Fitting a helical minibinder to a PepSY-like protein

A proline, following a serine and a glycine in a loop, stood out among the many acidic residues at this binding site. The target was a PepSY-like domain-containing protein from Pontibacter sp. 172403-2.

Target sequence: MSVSFTSCQGEDVAPQDVPSVVTNTLMSAFPNATDLDWEKKNGSYEADFDIDTVDYEALLDASGKMLQVKHEITEVQLPETVKNTISQNYKDTRIDDAEMVEKGSDKYYQVELESSGPDQKLVFSADGVVQTDISYWD

Starting minibinder, 93 residues: NLKKAIIKLKMMIITFKIKVKAVKFKIIYVKFRIISAIIDVKKNGTENDKERLKSLLSKLPDLKQDLIKTIKRRTKLIKNYIIEQIKKYLKNQ

Here is the predicted structure of the unmutated complex.
């Protein structure tokens, strides 16, 4: 029997073991971050934190470069372009989860849709175009 | 001061309860969706129904892992805060 395990998870990292440049970049970008927790992931650092009760995640490389950041959003906060694409091309679905992702100057919207079939994880541009070359960030 | 530390600890405990409840509600919802999907497979038996059931069944372990991660993170945050406050108190003796 072949057994598949989900074993490629980040490892907890104590705050003092995070490079100063990484912590400084995060705190400069998000001075109001609370409940900060770090994981080391493939030579990069992933931060989980809260801003006014909203869940944020950030990924930084070891040099302190902010690679990507996401936070949860509500359906109302999705661009109308994204909502229009969903209503037109993904009929009879319900938005189960929504997040805004920033990669450099680019913004993307990650949406999980509930339907009568399998749930779909989609990445949209701000213009409401489904992105096939950008991986959904779990 | 001690009063500020107690207030912050209480807020951390409240946040812990809220975040854990949110994940538990997601788990309960997926369980209801699984029951509904099983009924649909028995009633209609389409490939779409079977694919939806398979997808939902795979979500449950992921959500249980999310629950464990949430509990671990929030417990670690509270523990580290308590230790930090004890160290500050002992240093000022």
């Amino acid at each position: 029997m072949s057994v598949s395990f989900t074993s490629c998870q980040g490892e907890d990292v104590a705050p003092q073991d995070v490079p100063s440049v990484v912590t400084n970049t995060l705190m400069s970008a998000f001075p109001n971050a609370t409940d900060l927790d770090w994981e080391k992931k493939n030579g990069s650092y992933e931060a989980d934190f809260d801003i006014d009760t909203v869940d944020y995640e950030a990924l930084l490389d070891a040099s302190g470069k902010m690679l990507q950041v996401k936070h949860e959003i509500t359906e109302v906060q999705l661009p109308e372009t994204v909502k229009n694409t969903i209503s037109q091309n993904y009929k009879d679905t319900r938005i189960d989860d929504a997040e805004m992702v920033e990669k450099g100057s680019d913004k993307y919207y990650q949406v999980e849709l509930e339907s009568s079939g399998p749930d779909q994880k989609l990445v949209f541009s701000a213009d409401g175009v489904v992105q096939t070359d950008i991986s959904y960030w779990d | 001061n001690l009063k500020k530390a107690i207030i912050k600890l209480k807020m951390m405990i409240i946040t812990f309860k809220i975040k854990v409840k949110a994940v538990k509600f997601k788990i309960i919802y997926v369980k209801f969706r699984i029951i509904s999907a099983i009924i649909d497979v028995k009633k209609n038996g389409t490939e779409n129904d079977k694919e939806r059931l398979k997808s939902l069944l795979s979500k449950l372990p992921d959500l249980k892992q999310d629950l464990i991660k949430t509990i671990k993170r929030r417990t670690k945050l509270i523990k580290n805060y308590i230790i930090e406050q004890i160290k500050k108190y002992l240093k000022n003796q």

Every structure and every effect on binding described here came from computation, not measurement.

In the starting model, the binder's second helix lay against that proline, the target's Pro118, while its first and second helices both presented lysines and arginines to the target's carboxylates. Each step made one or more swaps in the parent sequence, the best binder up to that point.

The first step, R33Q, lowered predicted affinity. Arg33, on the binder's first helix, had rested against the target's Glu114 and formed salt bridges with it and Asp119. The glutamine variant could not be placed reliably, perhaps because a neutral amide cannot replace that charge pairing.

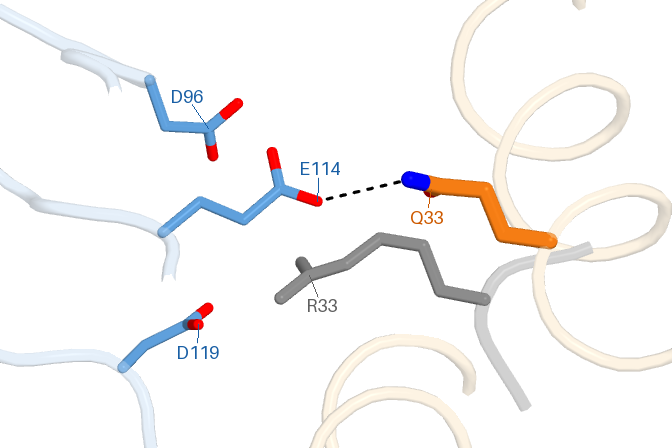
R33Q, with the old side chain gray, the new one orange, and target residues Asp96, Glu114 and Asp119 blue. Only one of the repeated predictions is pictured each time, with dashes for its possible hydrogen bonds; a bond that most other predictions lack is treated as absent in the text.

R52V left predicted affinity about the same. Arg52, on the binder's second helix, had lain along target residues Ser116 to Pro118 and hydrogen-bonded to the Ser116 backbone. Valine touched only Gly117 and Pro118, suggesting that the hydrogen bond was dispensable. The parent sequence kept its arginine.

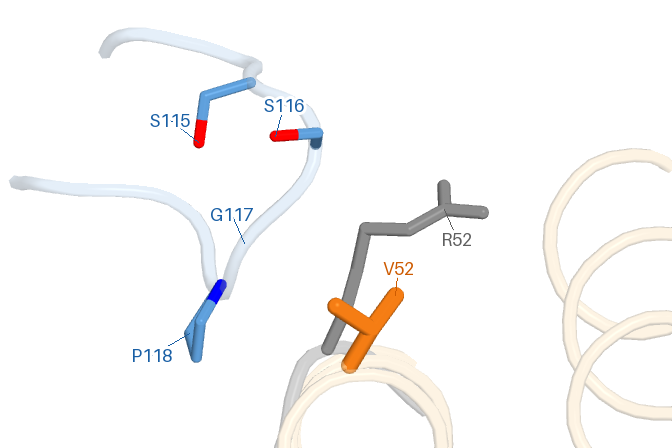
R52V beside the target loop from Ser115 to Pro118.

R73A + K76E ranked far worse. On the binder's second helix, Arg73 had bridged to the target's Asp50, lain against Asp37 and Asp48, and hydrogen-bonded to the Asp35 backbone. Binder Lys76 had paired with target Asp12 and Asp37. No dependable pose emerged. Removing one positive charge and reversing another probably suited this acidic patch poorly, though the two effects could not be separated.

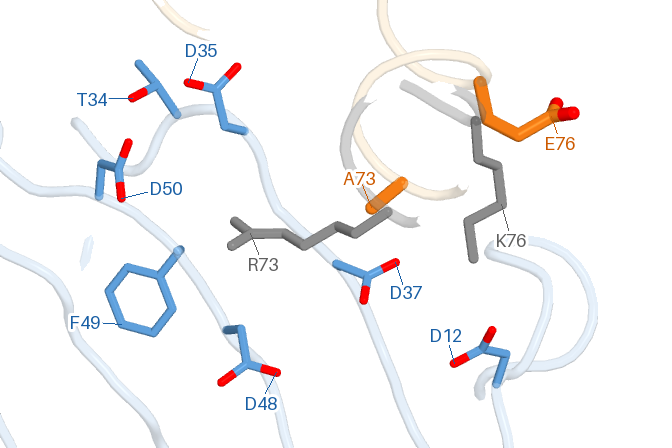
R73A + K76E with target Asp12, Asp35, Asp37, Asp48 and Asp50.

With R73K + R74P, predicted affinity decreased sharply. The binder's Arg74 had formed salt bridges with target Asp35 and Asp50, and the variant's placement was uncertain. Lysine keeps the charge but lacks arginine's broad hydrogen-bonding group, while proline tends to disrupt a helix, so either swap could have done harm.

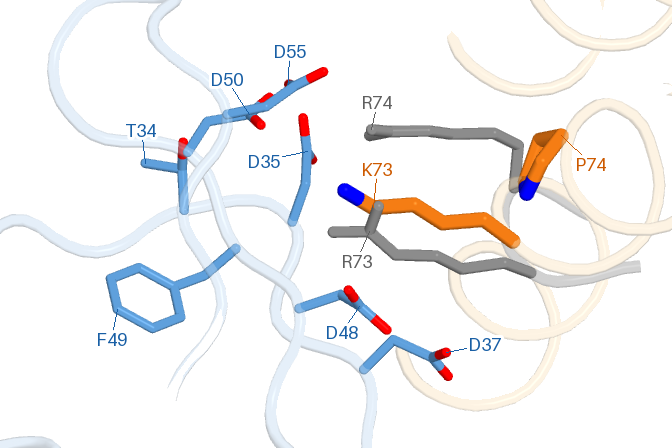
R73K + R74P with target Asp35, Asp37, Asp48 and Asp50.

R73Y ranked far lower than the parent sequence. Changing this one residue was enough to leave the complex without a trustworthy model. A bulky, neutral ring apparently could not stand in for a positive side chain surrounded by target aspartates.

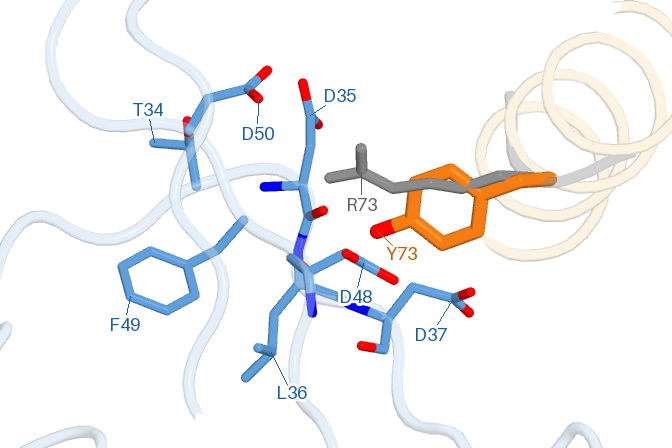
R73Y laid onto the parent's pose, near target Asp35, Asp37, Asp48 and Asp50.

T15K + A22K increased predicted affinity and became the parent sequence. Neither first-helix position had made steady contact before. Now binder Lys15 bridged to target Asp35 and Asp50, and binder Lys22 to target Asp55 and Glu72. Between them, the binder's Lys19 also reached Asp50. The long, positive side chains seemed to find acids beyond the reach of threonine and alanine, although neither swap was tested alone.

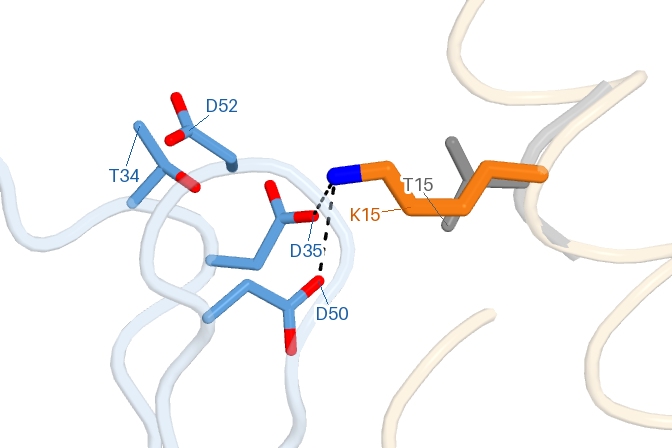
T15K with target Thr34, Asp35, Asp50 and Asp52.

Predicted affinity was lower for K19H + R73N. Histidine, shorter than lysine and mostly neutral, only grazed the target's Asp50 and Asp55, where there had been salt bridges. Asparagine reduced the network of binder Arg73 to a faint contact with target Asp37. A new bridge from binder Lys72 to target Asp12 evidently did not compensate.

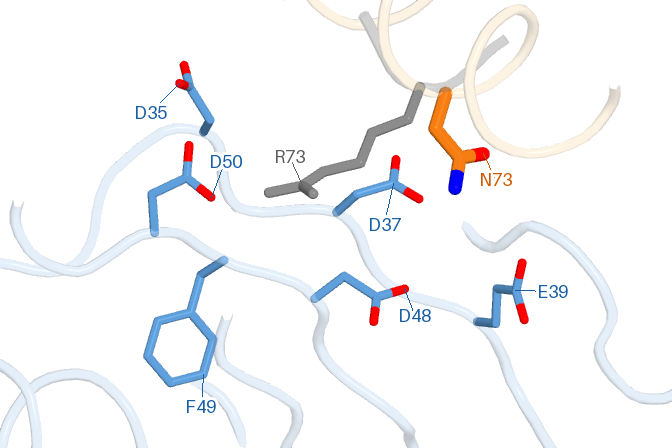
R73N with target Asp35, Asp37, Asp48 and Asp50.

K22D + R33Q ranked worse. Aspartate gave up the lysine's bridges to target Asp55 and Glu72, whose charge it shared. Glutamine lost the bridges to target Glu114 and Asp119 and merely brushed Glu114. Other contacts shifted both ways, but the missing charge pairs were the likeliest cause.

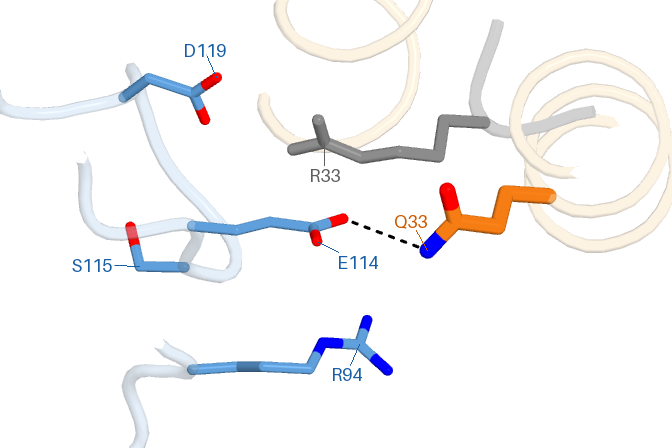
R33Q with target Arg94, Glu114, Ser115 and Asp119.

Predicted affinity was higher with D62K + K76R, and both swaps were carried forward. The binder's Asp62 had lacked a steady partner, and lysine there just reached target Asp138. Binder Arg76 kept the bridges to target Asp12 and Asp37 and added packing against Asp12. The gain might have come from that closer fit, from more positive charge facing an acidic surface, or from both.

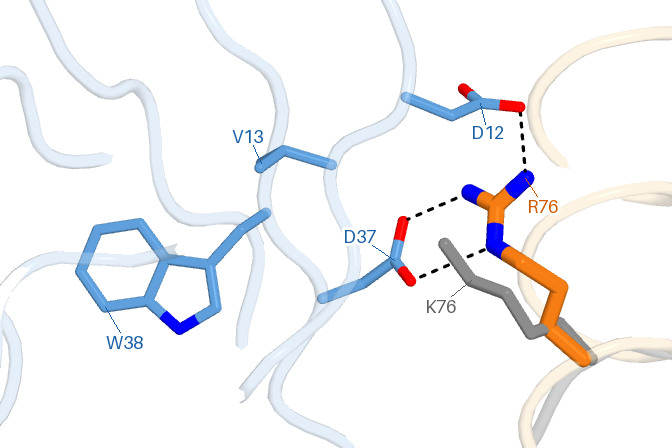
K76R with target Asp12, Val13, Asp37 and Trp38.

K15T + K22A decreased predicted affinity greatly. Restoring the starting residues removed their positions' bridges to target Asp35, Asp50, Asp55 and Glu72. Threonine scarcely reached Asp35, and alanine held no steady contact. This reinforced the case for the two lysines as a pair.

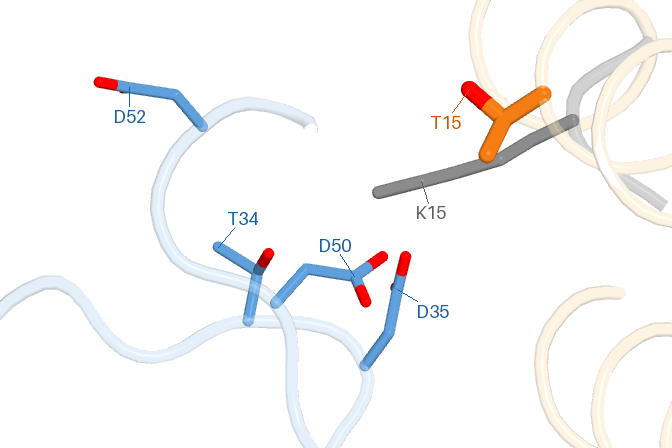
K15T with target Thr34, Asp35, Asp50 and Asp52.

R52D + L77F ranked much worse. Binder Arg52 had rested on target Ser116 and Gly117, and binder Leu77 on target Asp35. The variant gave no reliable pose from which to read a cause. An added negative charge and a bulkier ring were both plausible liabilities.

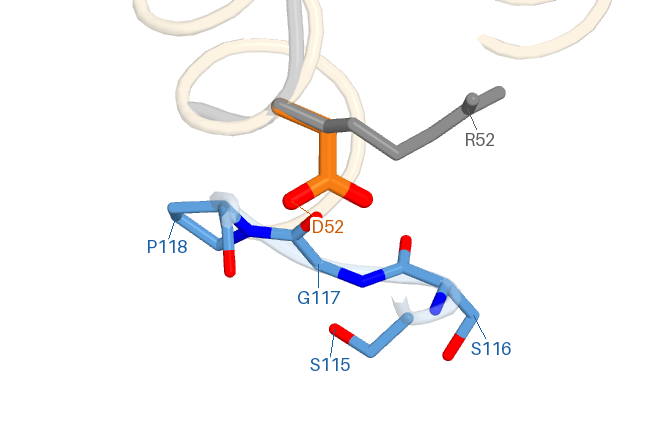
R52D laid onto the parent's pose, beside target Ser115 to Pro118.

R74Y ranked higher and entered the parent sequence. The arginine had lain against target Asp35 and bridged to both it and Asp50. Tyrosine kept the packing and traded the bridges for a hydrogen bond to Asp35. Elsewhere, binder Lys69 gained a bridge to target Glu57, and binder Arg76 one to target Glu39. With the binder's Lys15, Lys19 and Arg73 already serving Asp50, the charge at position 74 may have been redundant.

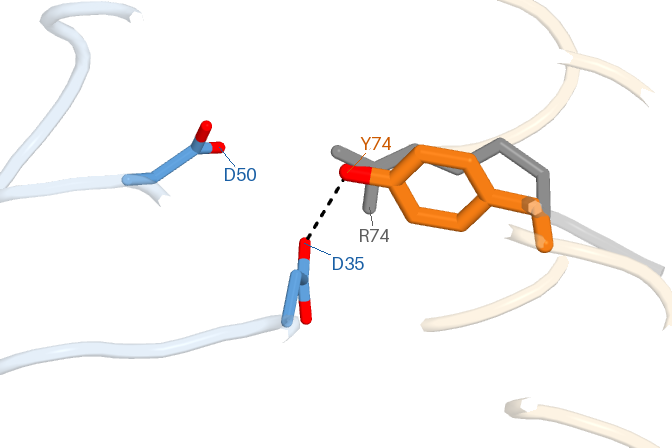
R74Y with target Asp35 and Asp50.

For R33K + R73E, predicted affinity was far lower. The swaps replaced the binder arginines that had bridged to target Glu114 and Asp119 and to Asp50, and the variant could not be positioned with confidence. Glutamate among aspartates was the stronger suspect, given the earlier losses at binder position 73, but the lysine was never tested separately.

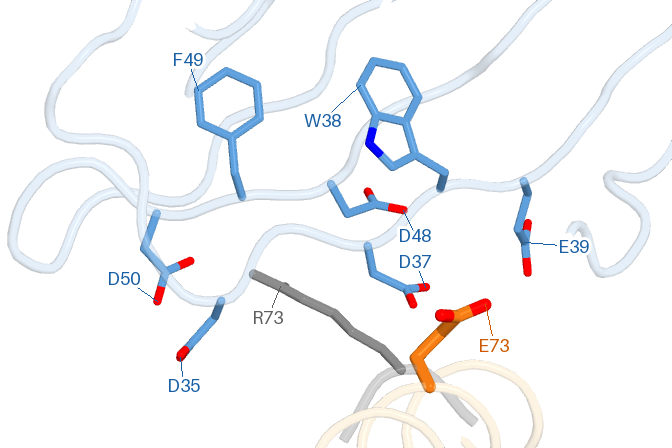
R73E laid onto the parent's pose, near target Asp35, Asp37, Asp48 and Asp50.

R52L + L56Y ranked lower. Leucine preserved the contacts with target Ser116 and Gly117. Binder Leu56 had only skimmed target Asp119, whereas tyrosine hydrogen-bonded to target Glu114. However, binder Arg33 lost its Glu114 packing and Asp119 bridge, and binder Asn48 lost its hydrogen bond to the Ser116 backbone. The new ring may have crowded a more useful neighbour.

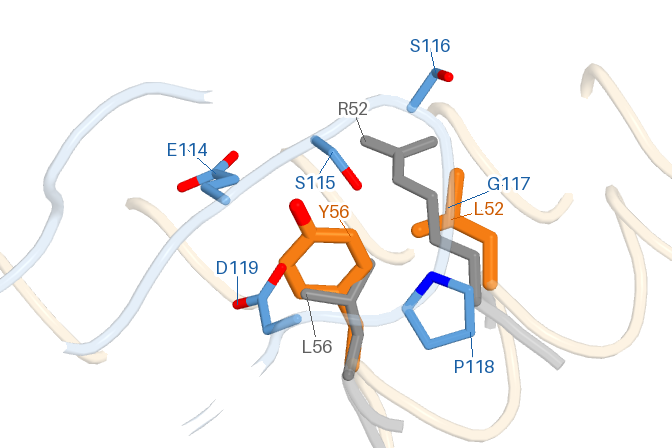
R52L + L56Y with target Glu114 through Asp119.

K69R left the ranking essentially unchanged and was not kept. From the binder's second helix, both side chains bridged to target Glu46, Asp48 and Glu57, so either positive group appeared to serve.

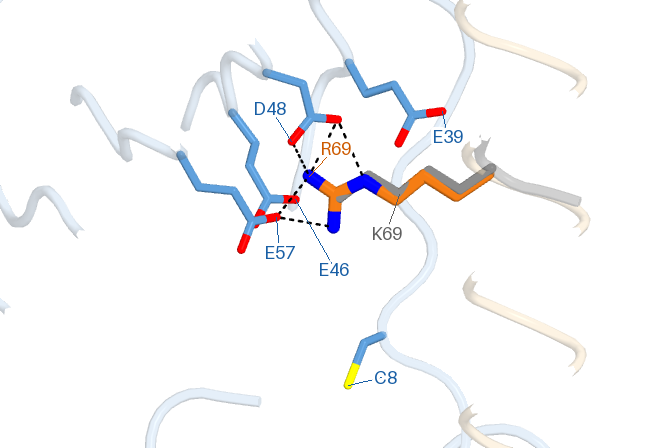
K69R with target Glu39, Glu46, Asp48 and Glu57.

Predicted affinity decreased with E51R + K72E. Arginine settled against target Pro118, which the glutamate had hardly reached. But where binder Lys72 had lightly touched target Asp12, the swap brought two negative charges together. Binder Lys62 also ended up near target Lys121, and binder Lys69 exchanged its bridges to target Glu46 and Glu57 for one to Glu39. Repulsion and lost pairing probably outweighed the added packing.

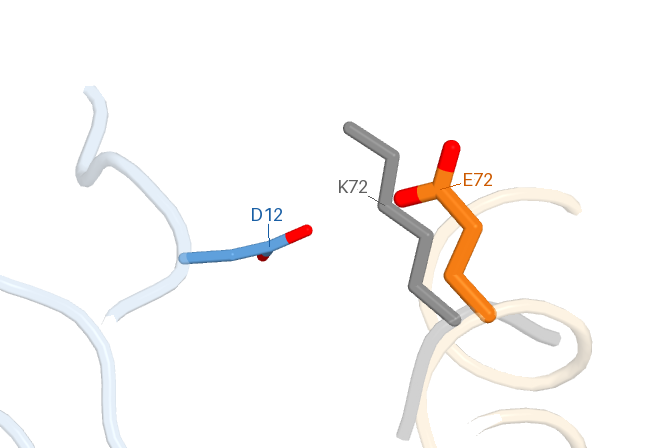
K72E with target Asp12.

The best design overall carried T15K + A22K + D62K + R74Y + K76R. It ranked far better than the start, and its interface was modelled with confidence.

Final sequence: NLKKAIIKLKMMIIKFKIKVKKVKFKIIYVKFRIISAIIDVKKNGTENDKERLKSLLSKLPKLKQDLIKTIKRYTRLIKNYIIEQIKKYLKNQ

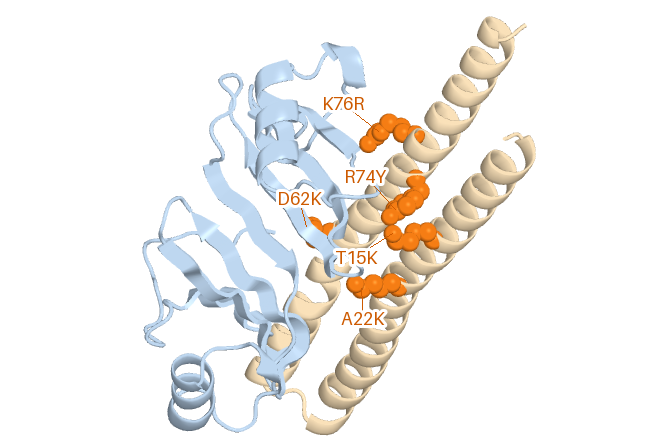
The final complex, with the target pale blue, the binder pale orange, and side chains that differ from the start as orange spheres.

The predictions favored a binder that met this acidic surface with long, positive side chains. On the binder's first helix, that meant lysines at 15, 19 and 22 and arginine at 33. On the second, it meant Arg73 above all, with lysine or arginine at 69, Arg76 together with Lys62, and the untested Lys59 facing target Asp96, Glu112 and Asp119. Neutral residues had a place too: tyrosine was preferred at binder position 74, against target Asp35, and valine was tolerated at 52, against the proline loop. The predictions disfavored every variant that replaced binder Arg33 or Arg73, and also the combinations that introduced an acidic residue, a helical proline, or an aromatic ring at 56 or 77.